# Tuning a minibinder against BolA-like protein 3

Our target is BolA-like protein 3 from Paramecium.

Target sequence: MLRKLFFSFSQDIEKVMADKLTQVLKATKVEVIDTSGGCGSMYRLEIESPEFQGKSKVKQHQMVVDALKAELAGAHGYSIKTNIPK

Starting binder sequence: DQPLDARGMQKFEVRDLIFLIMNAAQEAYEKSKDRRERIVAAEIYNLLSEVSRRGRFDREELIRRLSRFLRYTKDENLKEALELFIKALKQ

Folding the sequences together gives this model.
């Protein structure tokens, strides 16, 4: 019972993060993976967005972190890959 | 209008800037064919990984060490990330 509730909550967080990136960054592709087995301490993020056009990789990554500031506050690590749509 | 208390916001922002540099250093390491460039990127990565793990650092020492690495860093993304962090540490 509690395991299924915690698992469902973990899946909801990845979806919440992905939805927020889509809304805030107008992302055309988003992948959010909790790589810590659902504990929310490690994430892999990959985002494709036209809002990245004309910005350095550093700025693109800052935009992602700023959009997810609350969600990443408890993370012990994360990796970010950003792409511009073709 | 004044920014939030630097310690409160910088504790969170410093961590994010550390991860930013670590990501840039890993990318620089992976794409470089120059042994010296790869060593510098790896040293930057390892330093900031340890800082992140400990959760504390000497501000002046970190500025001095990162400024030294910056002089030997050729990858433009890694340079930009280092410059941003050093600027934030000096505030």

Every structure and outcome here comes from a computer prediction of the complex, not from measurement.

## 1. R15E

We begin with R15E, in the binder's first helix, and predicted affinity is much lower. The arginine hydrogen-bonds to the target backbone at L72, A73 and A75. Glutamate cannot donate such bonds, which may matter in this design, though the candidate has no reliable placement to inspect. The starting design remains our baseline.

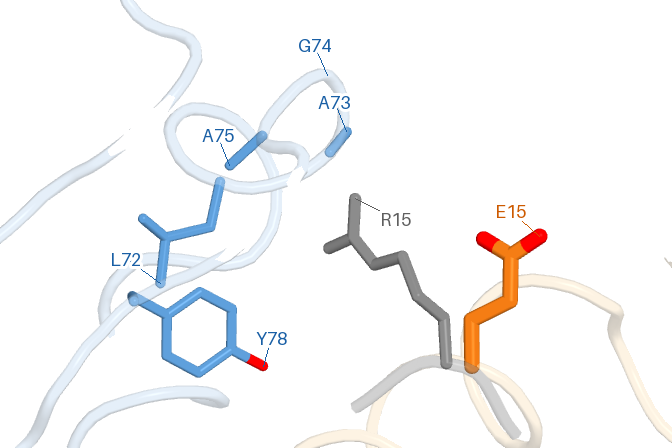
R15E beside target L72, A73 and A75, with the old side chain gray, the new one orange and target residues blue. Throughout, dashed lines are the polar contacts of just the one model drawn; the text counts only contacts that most of the models share.

## 2. E80W

Over in helix 4, E80W is predicted to bind far more weakly. The glutamate hydrogen-bonds to target S56 and rests against V58. Tryptophan leaves the binding arrangement uncertain; plausibly it is too bulky and cannot replace that bond. We keep E80.

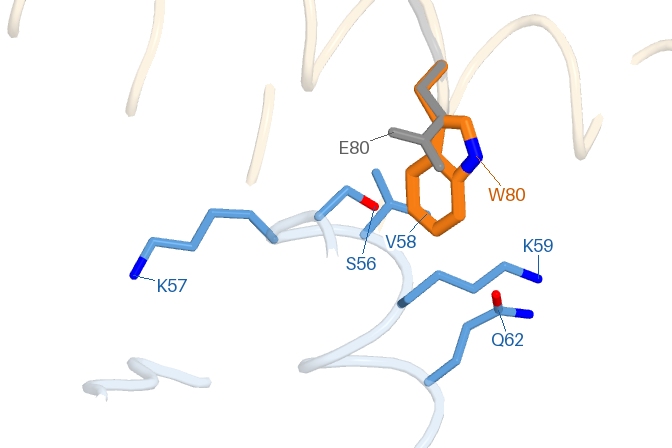
E80W overlaid on the baseline pose, near target S56 and V58.

## 3. L20Y and E80L

Pairing L20Y with E80L also lowers predicted affinity sharply. Binder L20, in helix 1, sits against target V58 and H61, where tyrosine may be too large, while leucine at 80 cannot hydrogen-bond to target S56. Either could be responsible, and we keep neither.

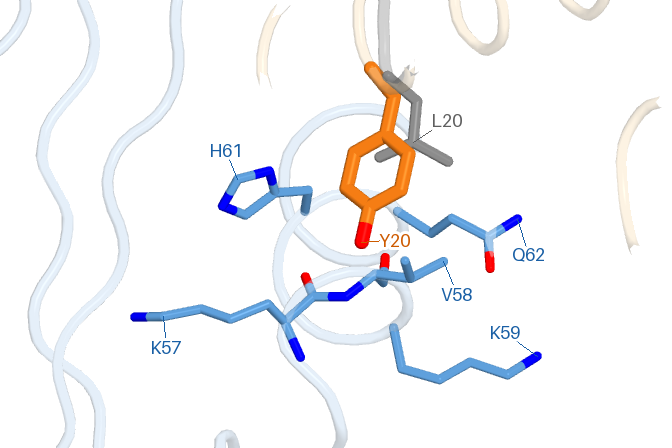
L20Y overlaid on the baseline pose, near target V58 and H61.

## 4. F12I and R15T

With F12I and R15T, the candidate is predicted to bind much more weakly. In the baseline, F12 lies against target K69 and R15 reaches the backbone just beyond. Both replacements are shorter and branch near the main chain, so they may cost reach or helix stability. We discard them.

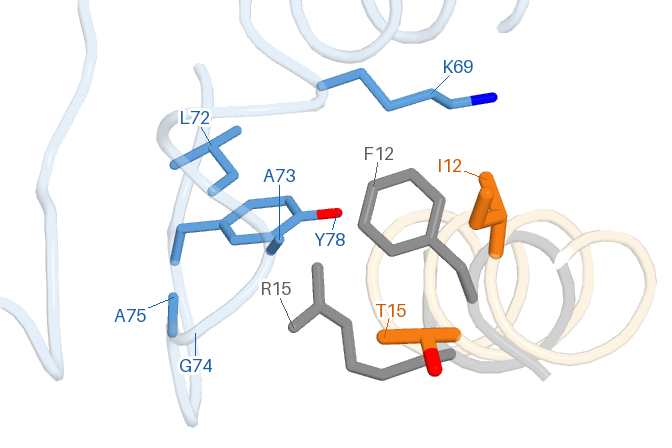
F12I and R15T overlaid on the baseline pose, near target K69, L72 and A73.

## 5. F12R and E80D

Next come F12R and E80D, and predicted affinity falls far below the baseline. Arginine would put a positive charge where the ring meets target K69, itself positive. Aspartate keeps its charge but may fall short of target S56. Without a dependable complex, both ideas remain conjecture.

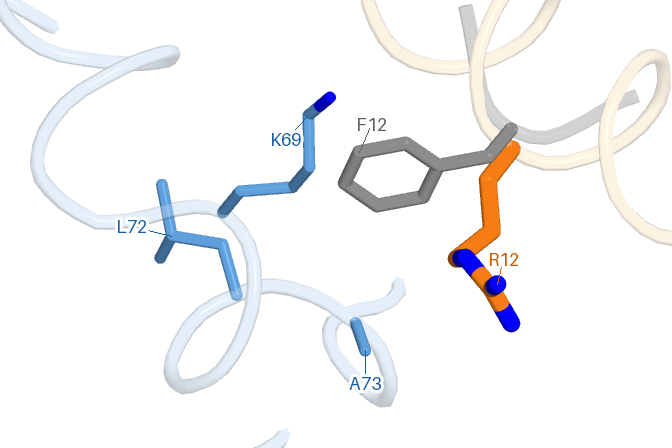
F12R with target K69, L72 and A73.

## 6. L17I and N23F

What about L17I with N23F, both in helix 1? Predicted binding is much weaker. Binder L17 only grazes target Q62, and N23 only grazes S79 and I80, so the old contacts explain little. Perhaps a phenyl ring fits poorly beside that target strand.

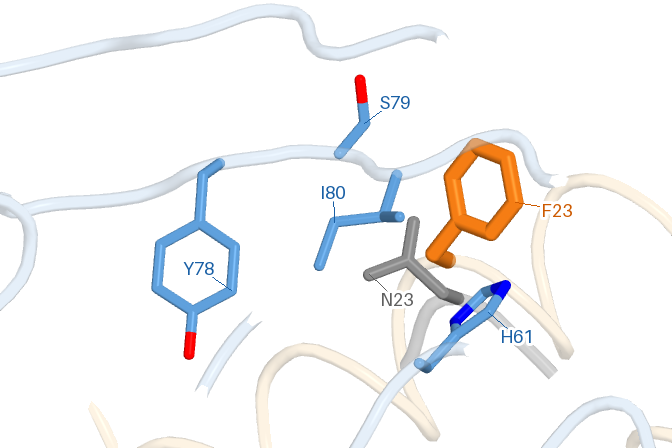
N23F with target Y78, S79 and I80.

## 7. N23H and L84W

Combining N23H with L84W again gives far lower predicted affinity. Binder L84, in helix 4, lightly brushes target V58 and Q62. Both changes add bulk close to the target, so crowding is possible, but we have no trustworthy arrangement to check.

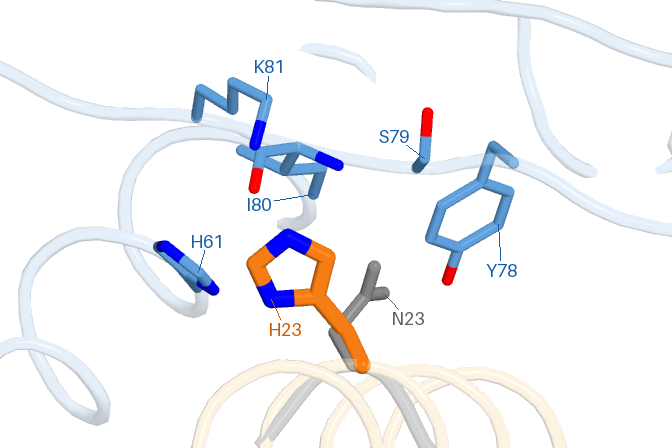
N23H overlaid on the baseline pose, near target Y78, S79 and I80.

## 8. L17H and N23E

The candidate carrying L17H and N23E is predicted to bind far more weakly. It makes two marginal contacts more polar, near target Q62 and near S79 and I80. Its placement is unresolved, and this pair alone cannot tell us which change matters. The baseline stands.

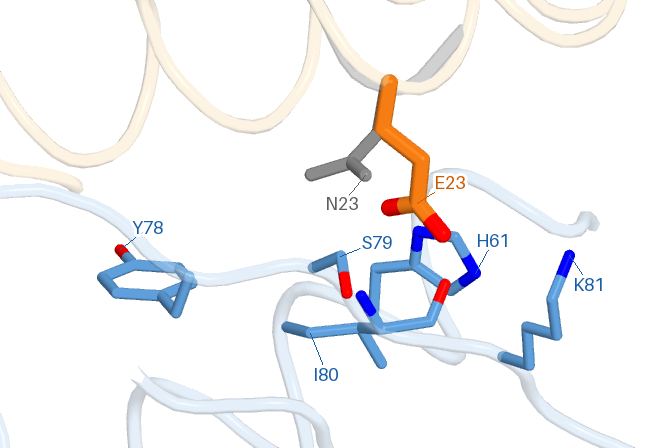
N23E overlaid on the baseline pose, near target H61, S79 and I80.

## 9. E13Q and E27D

Now take E13Q and E27D, both in helix 1: predicted affinity is essentially unchanged. Position 13 has no lasting target contact either way, and shortening E27 removes only a faint touch on target H61 and I80. Elsewhere, binder L20 gains packing against Q62 while R15 loses its packing against A73. We stay with the baseline.

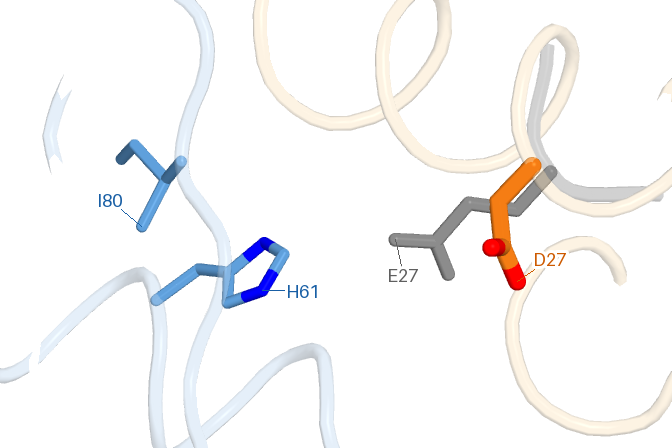
E27D with target H61 and I80.

## 10. E13Q and E80W

Put E13Q with E80W, and predicted binding is much weaker. Binder E13 has no regular partner, whereas E80 engages target S56 and V58. Since E80W alone produces a large loss, it is the likely cause here.

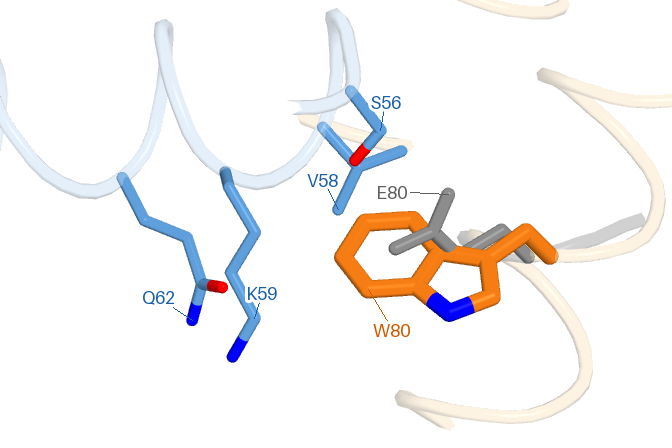
E80W overlaid on the baseline pose, near target S56, V58 and K59.

## 11. R15L and E43K

R15L together with E43K lowers predicted affinity. Leucine cannot make the arginine's bonds to the target backbone, while E43, in binder helix 2, has no consistent target contact to lose. The new complex is too uncertain to separate their effects, and we set the pair aside.

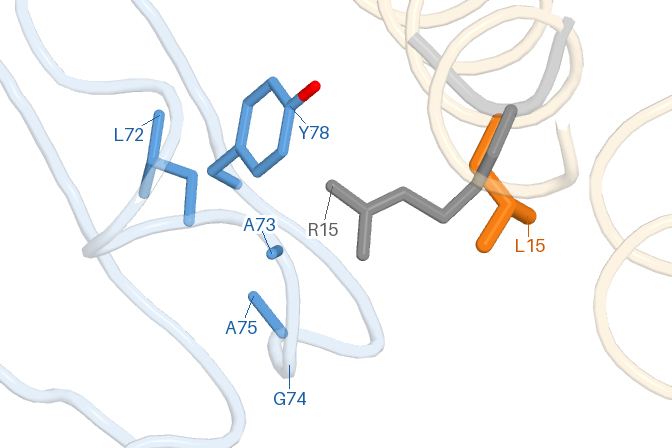
R15L with target L72, A73 and A75.

## 12. N23E

On its own, N23E is predicted to bind far more weakly, enough to account for candidate 8. So a residue that scarcely meets target S79 and I80 can still matter. A reasonable inference is that this strand suits a small neutral amide better than a longer, charged group. We keep N23.

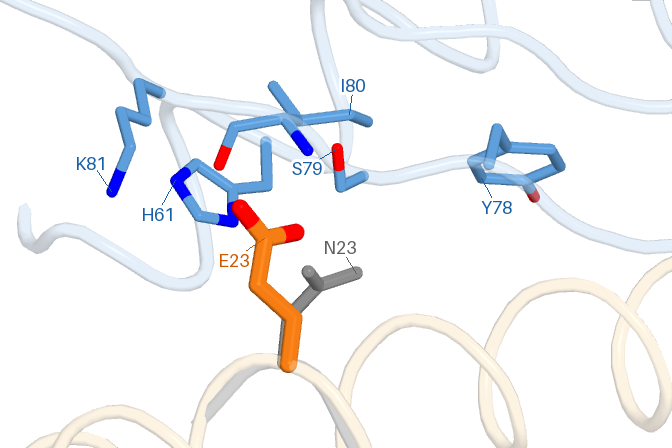
N23E overlaid on the baseline pose, near target Y78, S79 and I80.

## 13. D16K

With D16K, in helix 1, predicted affinity is much higher. The aspartate lies against target V65 and hydrogen-bonds to Y78. Lysine keeps the V65 contact and trades that bond for a salt bridge with target D66. Its long hydrocarbon stem and positive tip seem well matched to a nonpolar patch beside an acid.

The neighbours adjust too. Binder F12 gains target L72, and binder L20 gains Q62. The improvement comes despite binder E13 approaching the like-charged D66 and R15 losing its hold on L72 and A73. This becomes our baseline.

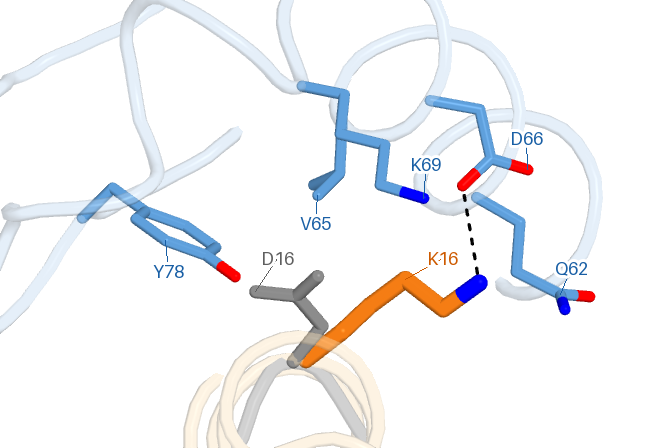
D16K with target V65, D66 and Y78.

## 14. R15M and K16P

From there, R15M with K16P is predicted to bind much more weakly. Methionine cannot keep the side-chain bond to the backbone of target A75. Proline forfeits the salt bridge to target D66 and probably distorts helix 1, though we cannot apportion the loss. Neither goes forward.

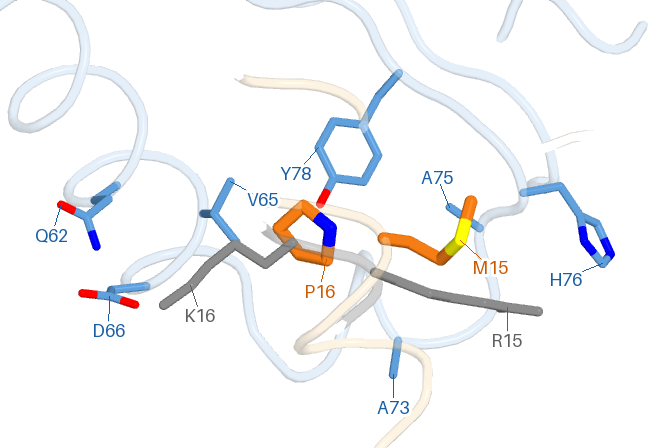
R15M and K16P with target V65, D66 and A75.

## 15. Q10T and L20I

Q10T plus L20I is predicted to bind more tightly. In a binder loop, position 10 loses a glancing contact with target K69. At 20, isoleucine retains leucine's contacts with target H61 and Q62 and adds V58. That packing may explain the gain, although neither change is tested alone. Both join the baseline.

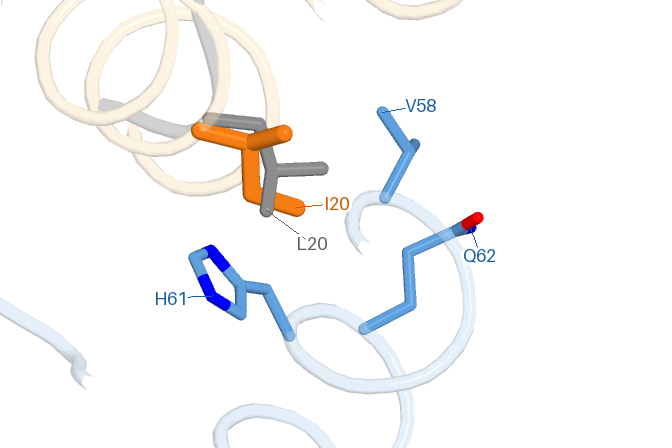
L20I with target V58, H61 and Q62.

## 16. F12H and E80K

For F12H with E80K, predicted affinity drops steeply. By now binder F12 nestles among target V65, K69, L72 and A73, a largely nonpolar surface that histidine may suit less well. Lysine at 80 reverses the charge beside target S56, close to K57. Either could hurt, and we drop both.

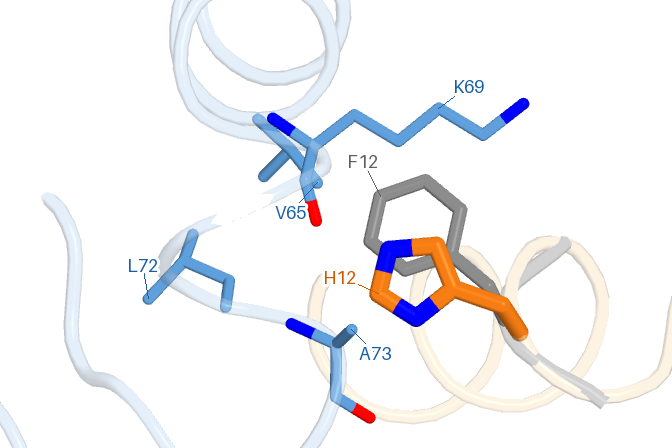
F12H overlaid on the baseline pose, near target V65, K69, L72 and A73.

## 17. E27D and A81R

E27D with A81R is predicted to bind far more weakly. Binder E27 skims target K57, H61 and I80, and A81, in helix 4, just reaches V58. Because E27D is tolerated in candidate 9, suspicion falls on the bulky arginine, although that comparison involves an earlier baseline. We retain neither.

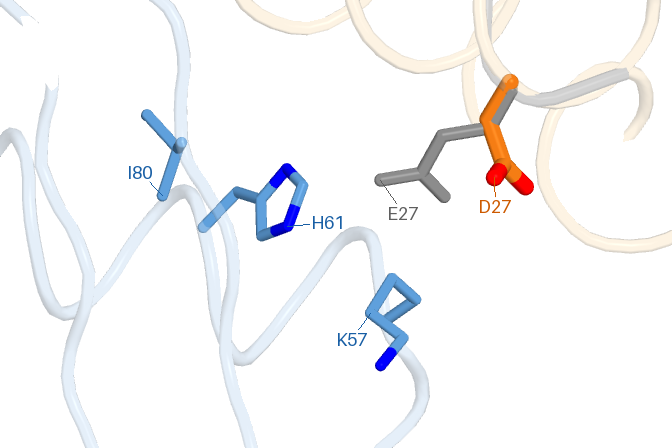
E27D overlaid on the baseline pose, near target K57, H61 and I80.

## 18. F12Y

F12Y adds just a hydroxyl, and predicted affinity is lower. Tyrosine hydrogen-bonds to the backbone of target V65 and still meets K69, but loses packing against V65, L72 and A73. Binder I20 also loses target V58 and H61, while R15 regains a backbone bond to A73. Apparently the new bonds do not repay the lost packing, so F12 stays.

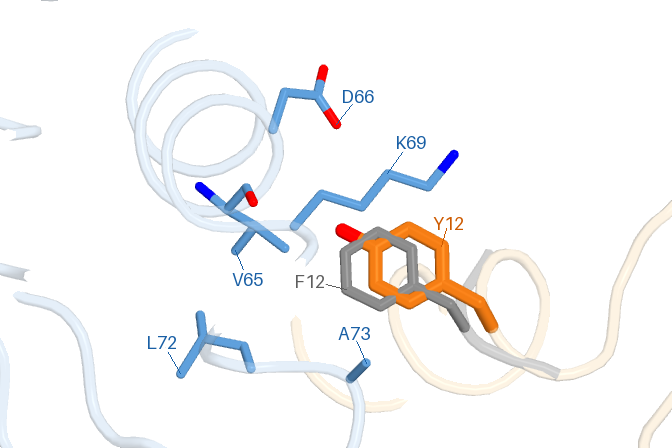
F12Y with target V65, K69, L72 and A73.

## 19. R15L and L17H

With R15L and L17H, the candidate is predicted to bind more tightly. The arginine's hydrogen bonds to target H76 and the A75 backbone give way to a light touch on Y78. Position 17 has no stable contact before or after, and binder I20 loses target V58. These contacts do not explain the gain. We carry both changes forward.

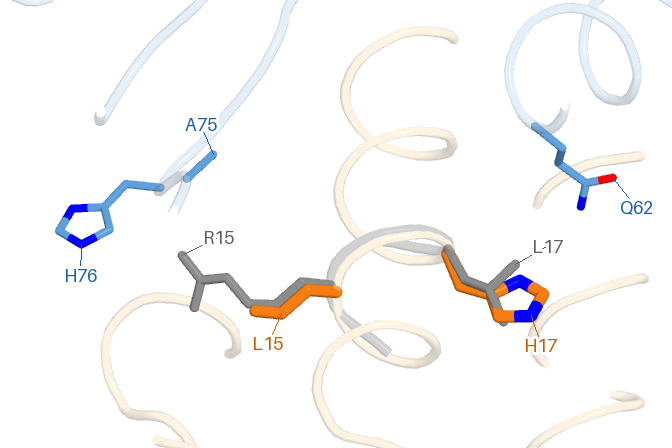
R15L and L17H with target Q62, A75 and H76.

## What the predictions favor

Candidate 19 is our best overall. It carries Q10T, R15L, D16K, L17H and L20I, with a confidently modelled interface and far higher predicted affinity than the start.

Final binder sequence: DQPLDARGMTKFEVLKHIFIIMNAAQEAYEKSKDRRERIVAAEIYNLLSEVSRRGRFDREELIRRLSRFLRYTKDENLKEALELFIKALKQ

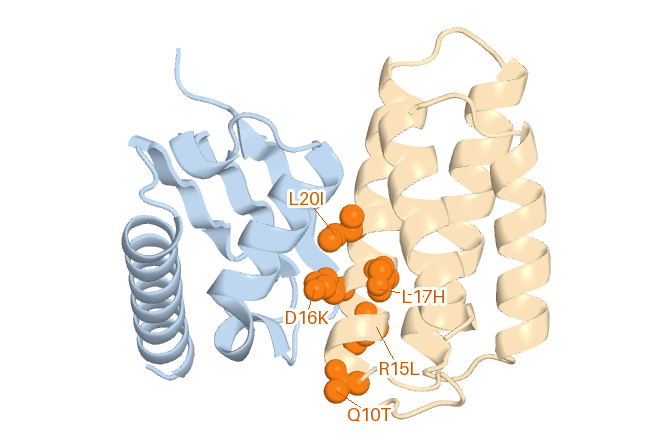
The whole final complex, with the target pale blue, the binder pale orange and side chains that differ from the start as orange spheres.

So what does this target want? Along binder helix 1, the predictions most clearly favor lysine at 16, crossing target V65 to pair with D66. They also favor phenylalanine at 12, against target V65, K69, L72 and A73, and a branched nonpolar residue at 20, against H61 and Q62. Position 23 seems to need a small amide: in the final design, N23 hydrogen-bonds to the target backbone at Y78 and I80.

In helix 4, they favor glutamate at 80 for target S56, and probably a small residue at 81 beside V58. Binder F19 covers target H76, G77 and Y78, and binder N77 meets K57, though neither is varied. Position 15 appears to depend on context, since leucine features in both a loss and a gain.

The predictions argue against tryptophan at 80, glutamate at 23 and tyrosine at 12. Less directly, they discourage proline within helix 1 and extra bulk at 20, 23 or 81.